User: The target is the putative selenium delivery protein YdfZ from Rahnella: MVNTFTYDRYRNRIGQGTRVMDAETGVTGKIAAFRVQNGSPEELRRENCVELVGQKGLFKPVSLMRLEATTA

The starting nanobody, numbered sequentially, is: EVQLVESGGGVVQPGGSLRLSCAASGFTVSDNVMYWYRQAAGIERELIAAIGLSGYRRYVDSVKGRFTISRDNSENTMYLQMNSLRAEDTGLYYCATYAIRGGRIWHHYWGQGTLVTVSS

Expert: Every structure and effect described here is a computed prediction, without experimental confirmation.

User: How would binding shift if the nanobody took on R58Y/I105F?

Expert: It is predicted to weaken. In CDR2, R58 hydrogen-bonds to the target's T25 backbone and lies against V27. In CDR3, I105 rests on the target's M21, M65 and L67. Rigid rings may fit poorly here, but the candidate cannot be placed reliably, and neither replacement can be blamed alone.

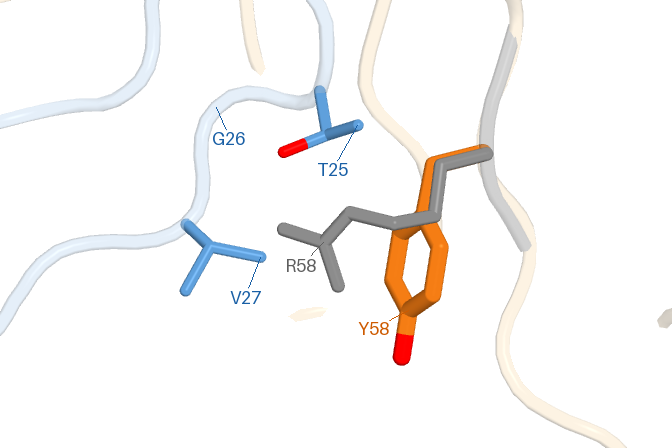
R58Y is overlaid on the earlier pose, with the old side chain gray, the new one orange and target T25, G26 and V27 blue. In every panel, a dashed line is a polar contact in that particular model; the text follows the consensus of the predictions, so the two can differ.

User: True or false: R104G/W106P would favor binding over the starting design.

Expert: False; it is expected to disfavor binding. R104 hydrogen-bonds to target N12 and forms a salt bridge with target E68, while its CDR3 neighbor W106 has no consistent contact. No dependable pose emerges, though glycine removes the charge and both replacements could reshape the loop.

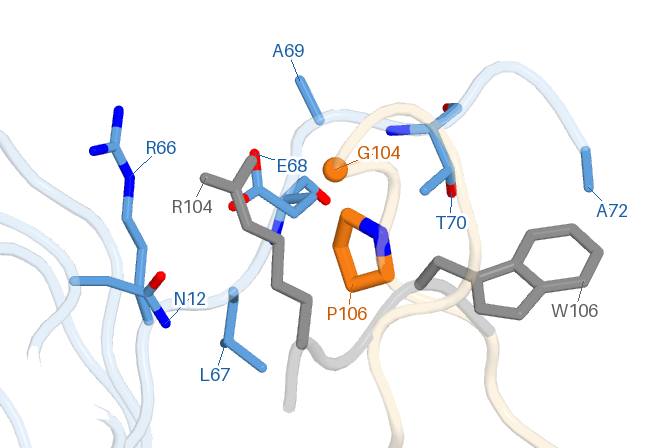
R104G/W106P is overlaid on the earlier pose near target N12, R66, L67 and E68.

User: Is the interaction likely to be reinforced by G52L/H107V?

Expert: No, it is predicted to be undermined. G52 in CDR2 grazes target A23 and E24, and H107 in CDR3 has no steady partner. Leucine may crowd a space that glycine leaves open, but the candidate's placement is uncertain.

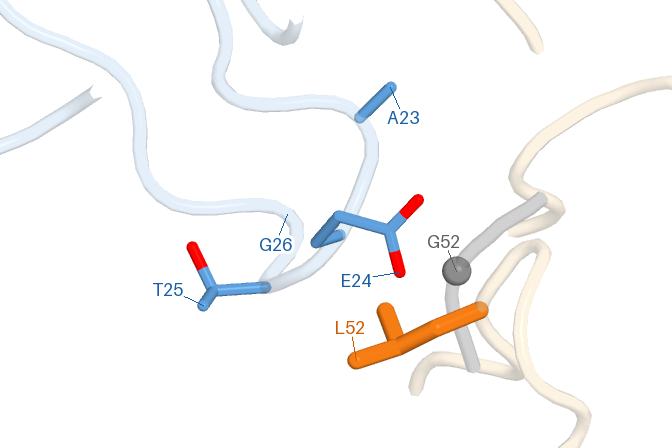
G52L is shown with target A23, E24, T25 and G26.

User: Does the V33W candidate bind less well than the best design so far?

Expert: Yes, predicted binding falls. V33 in CDR1 nestles against target M21 and A23. Tryptophan is probably too large for this small nonpolar patch, although no reliable pose confirms that.

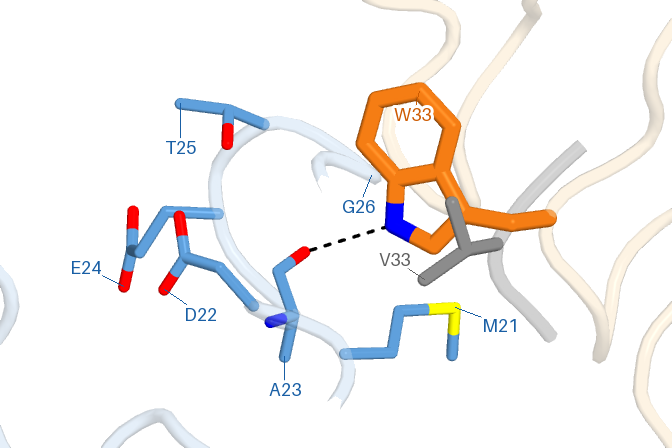
V33W is shown with target M21 through G26.

User: How would binding shift with R58F/G103L?

Expert: It is expected to weaken. Phenylalanine cannot donate R58's hydrogen bond to target T25. G103 in CDR3 bonds through its backbone to target N12, and leucine may restrict that backbone's shape. With the complex uncertain, either could be responsible.

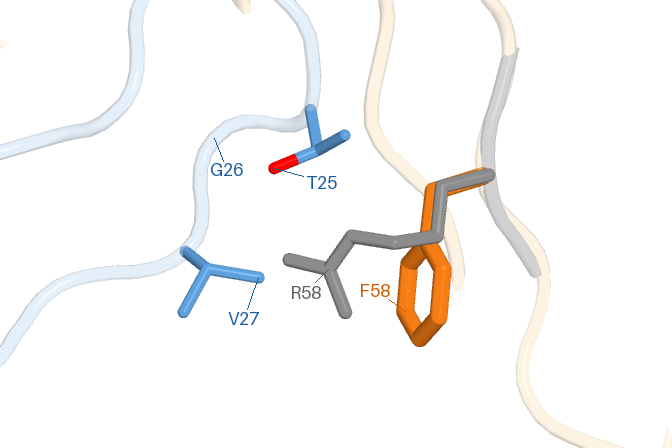
R58F is overlaid on the earlier pose beside target T25, G26 and V27.

User: True or false: R58V alone would favor binding.

Expert: False; modelled binding declines, and the nanobody has no well-defined position. Valine lacks arginine's reach and hydrogen-bonding group, which suggests that the bond to target T25 and the packing against V27 matter.

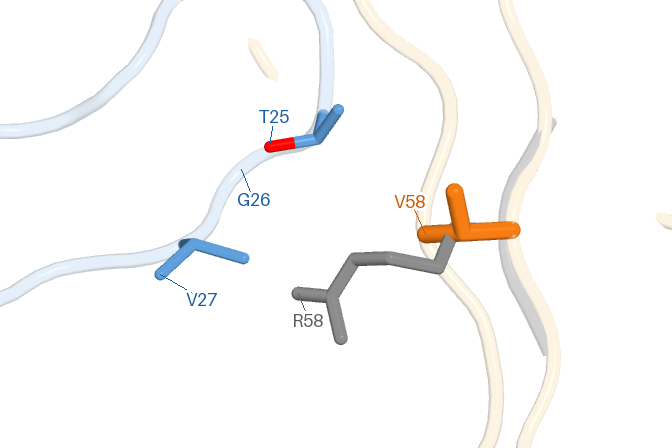
R58V is overlaid on the earlier pose beside target T25, G26 and V27.

User: Is S54K/I100R likely to reinforce the interaction?

Expert: Yes, the predicted gain is large, making this the best design so far. In CDR3, I100 lies against target M65, whereas R100 meets target Y10, whose ring suits arginine's flat, charged tip. K54 in CDR2 only brushes target E24, as serine does, though their opposite charges may help.

Elsewhere, binder L53 gains contact with target M65 as binder I105 loses it. Binder R104 gains a hydrogen bond to the target's Y10 backbone and takes over G103's backbone bond to target N12. The credit belongs to the pair of replacements.

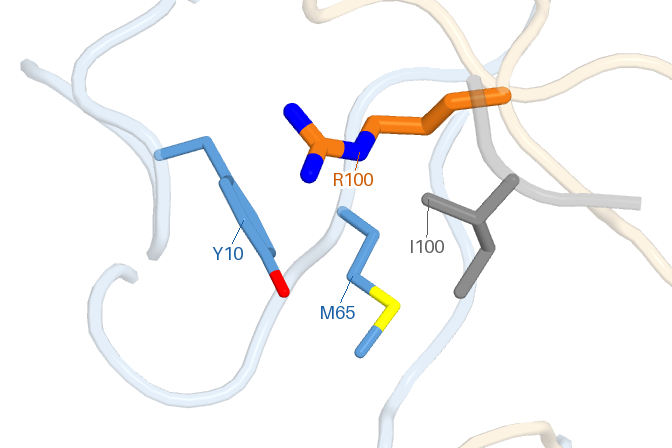
I100R is shown with target Y10 and M65.

User: Does adding K54N/R58V make that design bind less well?

Expert: Yes, far less well in the prediction, with no trustworthy pose. K54N removes a positive charge near target E24, and R58V removes the hydrogen-bond donor for target T25. R58V is unfavorable alone in the starting design, but K54N's share is unknown.

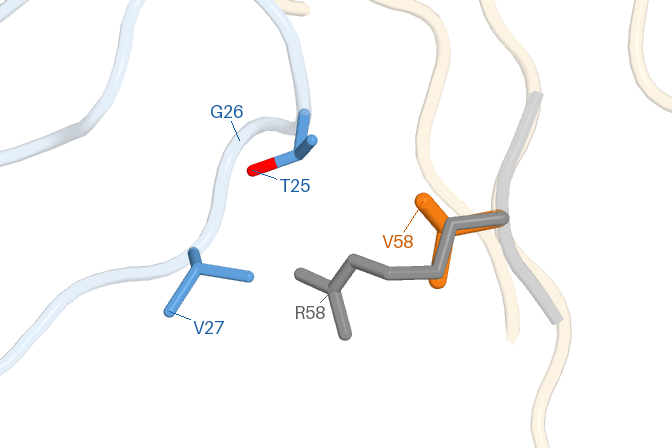
R58V is overlaid on the earlier pose near target T25, G26 and V27.

User: How would binding shift with Y98W/R104N?

Expert: It is predicted to weaken. Y98 in CDR3 touches target M21, T28 and L67, and tryptophan loses T28. N104 keeps the backbone bond to target N12 but gives up arginine's packing against target Y10 and its bonds to the Y10 and R11 backbones. Either loss could contribute.

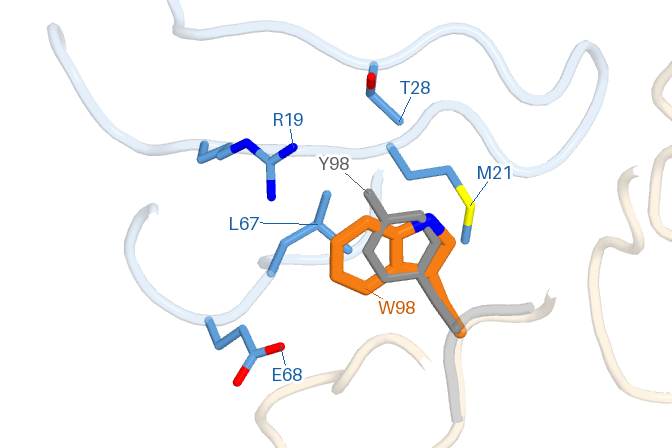
Y98W is shown with target R19, M21, T28, L67 and E68.

User: True or false: Y56H/H108K would favor binding.

Expert: True, as modelled, and both replacements are carried forward. H56 in CDR2 leans on target T25 just as tyrosine does, and K108 in CDR3 retains the backbone hydrogen bond to target E68. These unchanged contacts do not explain the gain.

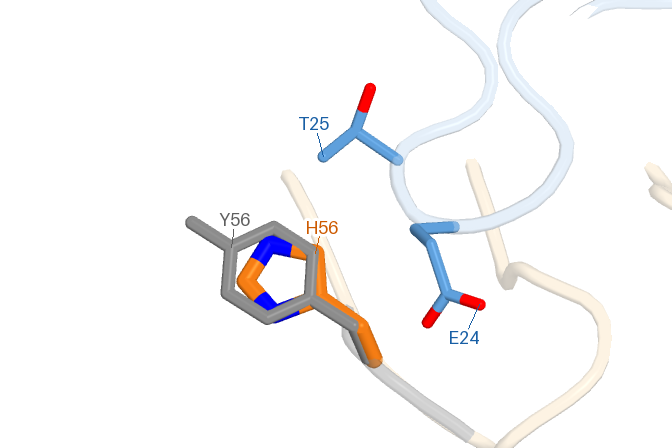
Y56H is shown with target E24 and T25.

User: Is the interaction likely to be reinforced by R104L?

Expert: No, it is expected to suffer. Leucine keeps the backbone bond to target N12 and packs against that residue. However, it loses arginine's contact with target Y10 and the bonds to the Y10 and R11 backbones, suggesting that this position needs a long hydrogen-bond donor.

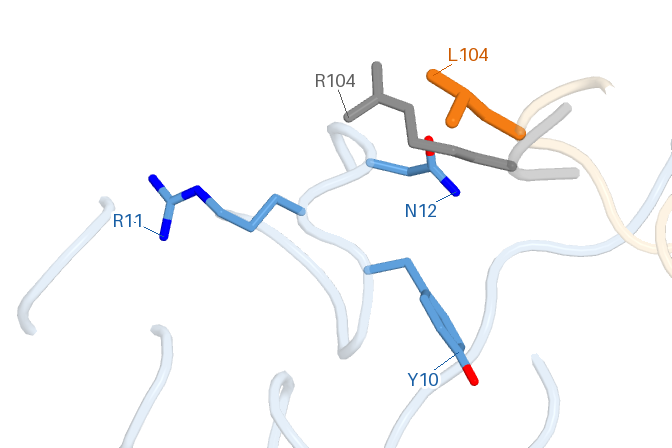
R104L is shown with target Y10, R11 and N12.

User: Does the K54E/R100K candidate bind less well than the best design so far?

Expert: Yes, predicted binding drops sharply. E54 loses the light touch on target E24, possibly through charge repulsion, and K100 leaves target Y10 despite remaining positive. Binder Y98 also loses a hydrogen bond to target R19, while binder R104 trades packing against target Y10 for a bond to N12.

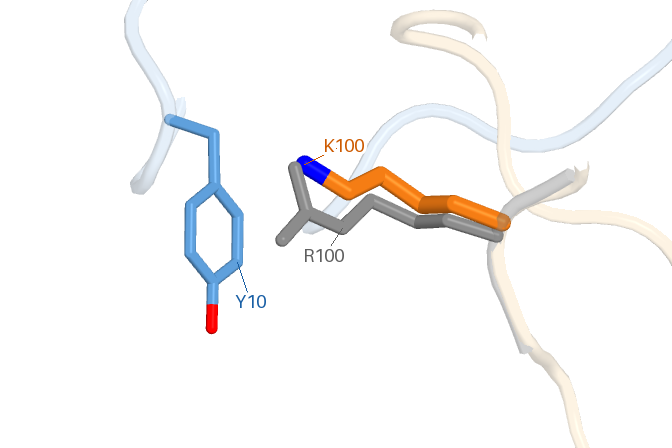
R100K is shown with target Y10.

User: How would binding shift with V33L/L53V?

Expert: It is predicted to weaken greatly. V33 and L53 both sit against target A23, with which L53 also shares a backbone hydrogen bond. Lengthening one side chain and shortening the other may spoil a close fit even though both stay nonpolar, but the new arrangement is unresolved.

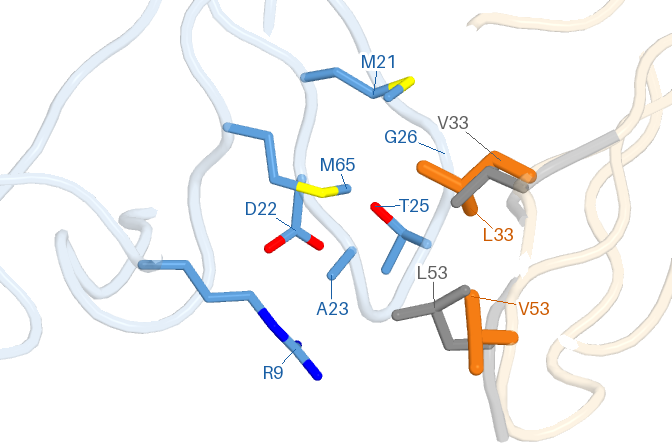
V33L/L53V is shown with target residues including M21, A23 and M65.

User: True or false: R58Q would favor binding.

Expert: False; computed binding weakens. Here R58 bonds to the target's T25 and G26 backbones and lies against V27, whereas glutamine merely rests against T25. Polarity alone seems insufficient without arginine's reach and charged tip.

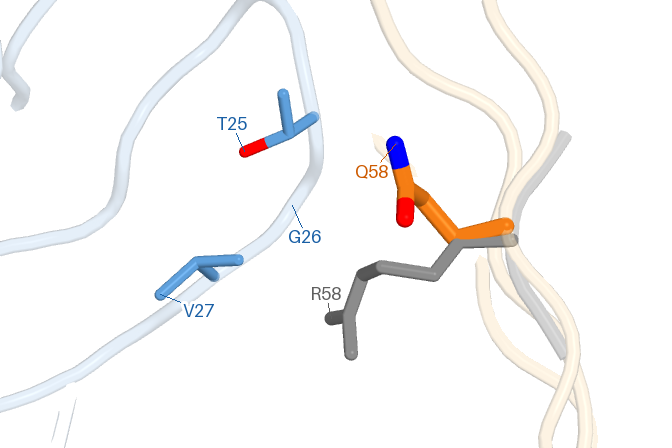
R58Q is shown with target T25, G26 and V27.

User: Is V33Y likely to reinforce the interaction?

Expert: No, a large loss is predicted. Tyrosine keeps contact with target A23, reaches T25 and G26 and bonds to the E24 backbone, but leaves M21. Binder Y35 stops packing against target G26, and binder L53 loses both its packing and its backbone bond with target A23. The bulky ring apparently makes its contacts at its neighbors' expense.

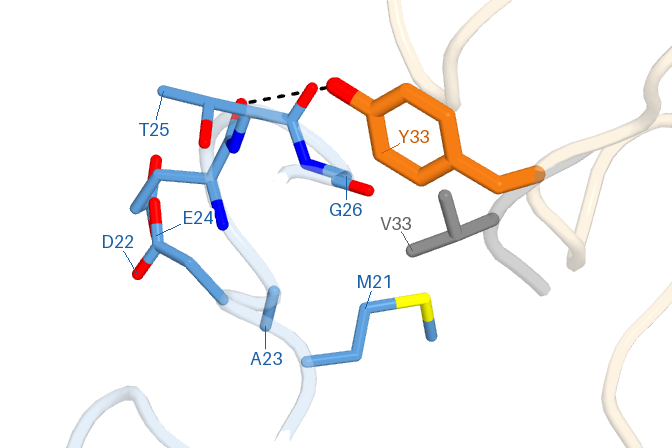
V33Y is shown with target M21 through G26.

User: Does the W106F candidate bind less well than the best design so far?

Expert: No, it is predicted to bind better, and the replacement is kept. In this background, W106 lies against target Y10 and M65 and pairs its backbone with target R66 and E68. Phenylalanine preserves all of this. The smaller ring may fit more comfortably, but the contacts leave the reason open.

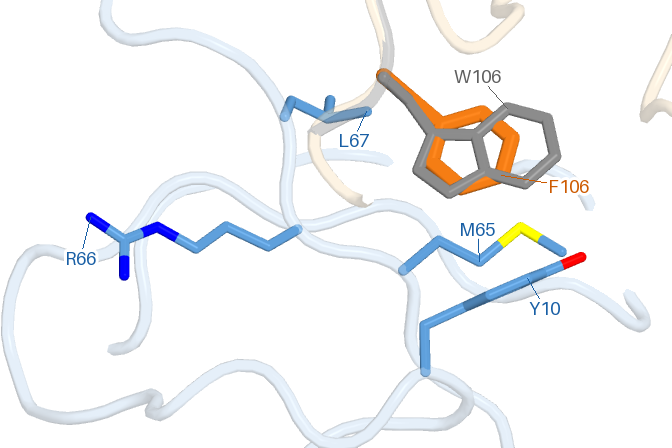
W106F is shown with target Y10, M65, R66 and L67.

User: How would binding shift with R100K/I105Q?

Expert: It is expected to weaken greatly. K100 only grazes target Y10, and polar Q105 keeps isoleucine's contacts with target R66 and E68 but loses nonpolar L67. Binder L53 also leaves target M65, and binder R104 loses its packing and hydrogen bond with target Y10. A new salt bridge from binder K54 to target E24 and a bond from R104 to target N12 apparently cannot compensate.

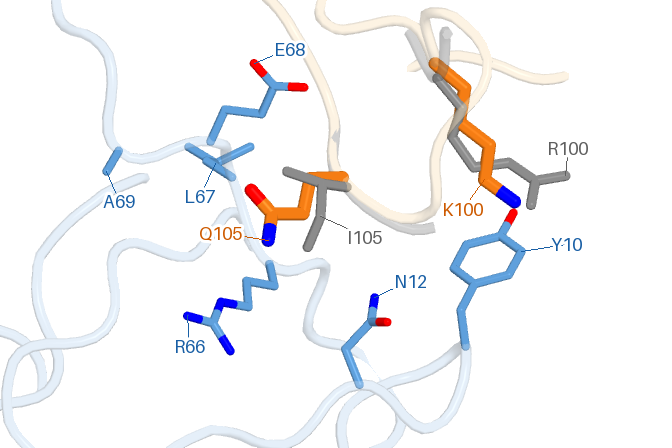
R100K/I105Q is shown with target residues including Y10, R66, L67 and E68.

User: Which design ranks highest, and what does this target want from a binder?

Expert: The best carries S54K/Y56H/I100R/W106F/H108K and is predicted to bind far better than the start, with a confidently modelled interface: EVQLVESGGGVVQPGGSLRLSCAASGFTVSDNVMYWYRQAAGIERELIAAIGLKGHRRYVDSVKGRFTISRDNSENTMYLQMNSLRAEDTGLYYCATYARRGGRIFHKYWGQGTLVTVSS

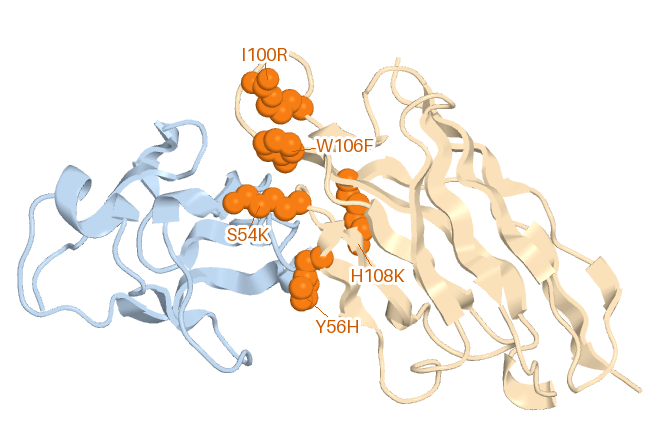
The final complex shows the target in pale blue and the binder in pale orange, with side chains that differ from the start as orange spheres.

Along the target's M21 to V27 stretch, the predictions favor close packing and hydrogen bonds to the backbone. The binder supplies compact V33 and nonpolar L53 around target A23, Y35 bonding to target G26, and H56 and a long, hydrogen-donating R58 at target T25.

In CDR3, they favor Y98 against target R19, M21 and L67, arginines at 100 and 104 beside target Y10, and nonpolar I105 against target L67. Binder F106 sets its ring against target Y10 and M65 and pairs its backbone with R66 and E68, while binder H107 also bonds to target E68. The binder's K54, H56, R100 and K108 improve predictions as parts of pairs, so their individual value is uncertain.

The predictions argue against large rings at binder position 33 and against giving up arginine at 58 or 104. With evidence only from paired replacements, they also discourage a negative charge at 54, lysine at 100 and glutamine at 105.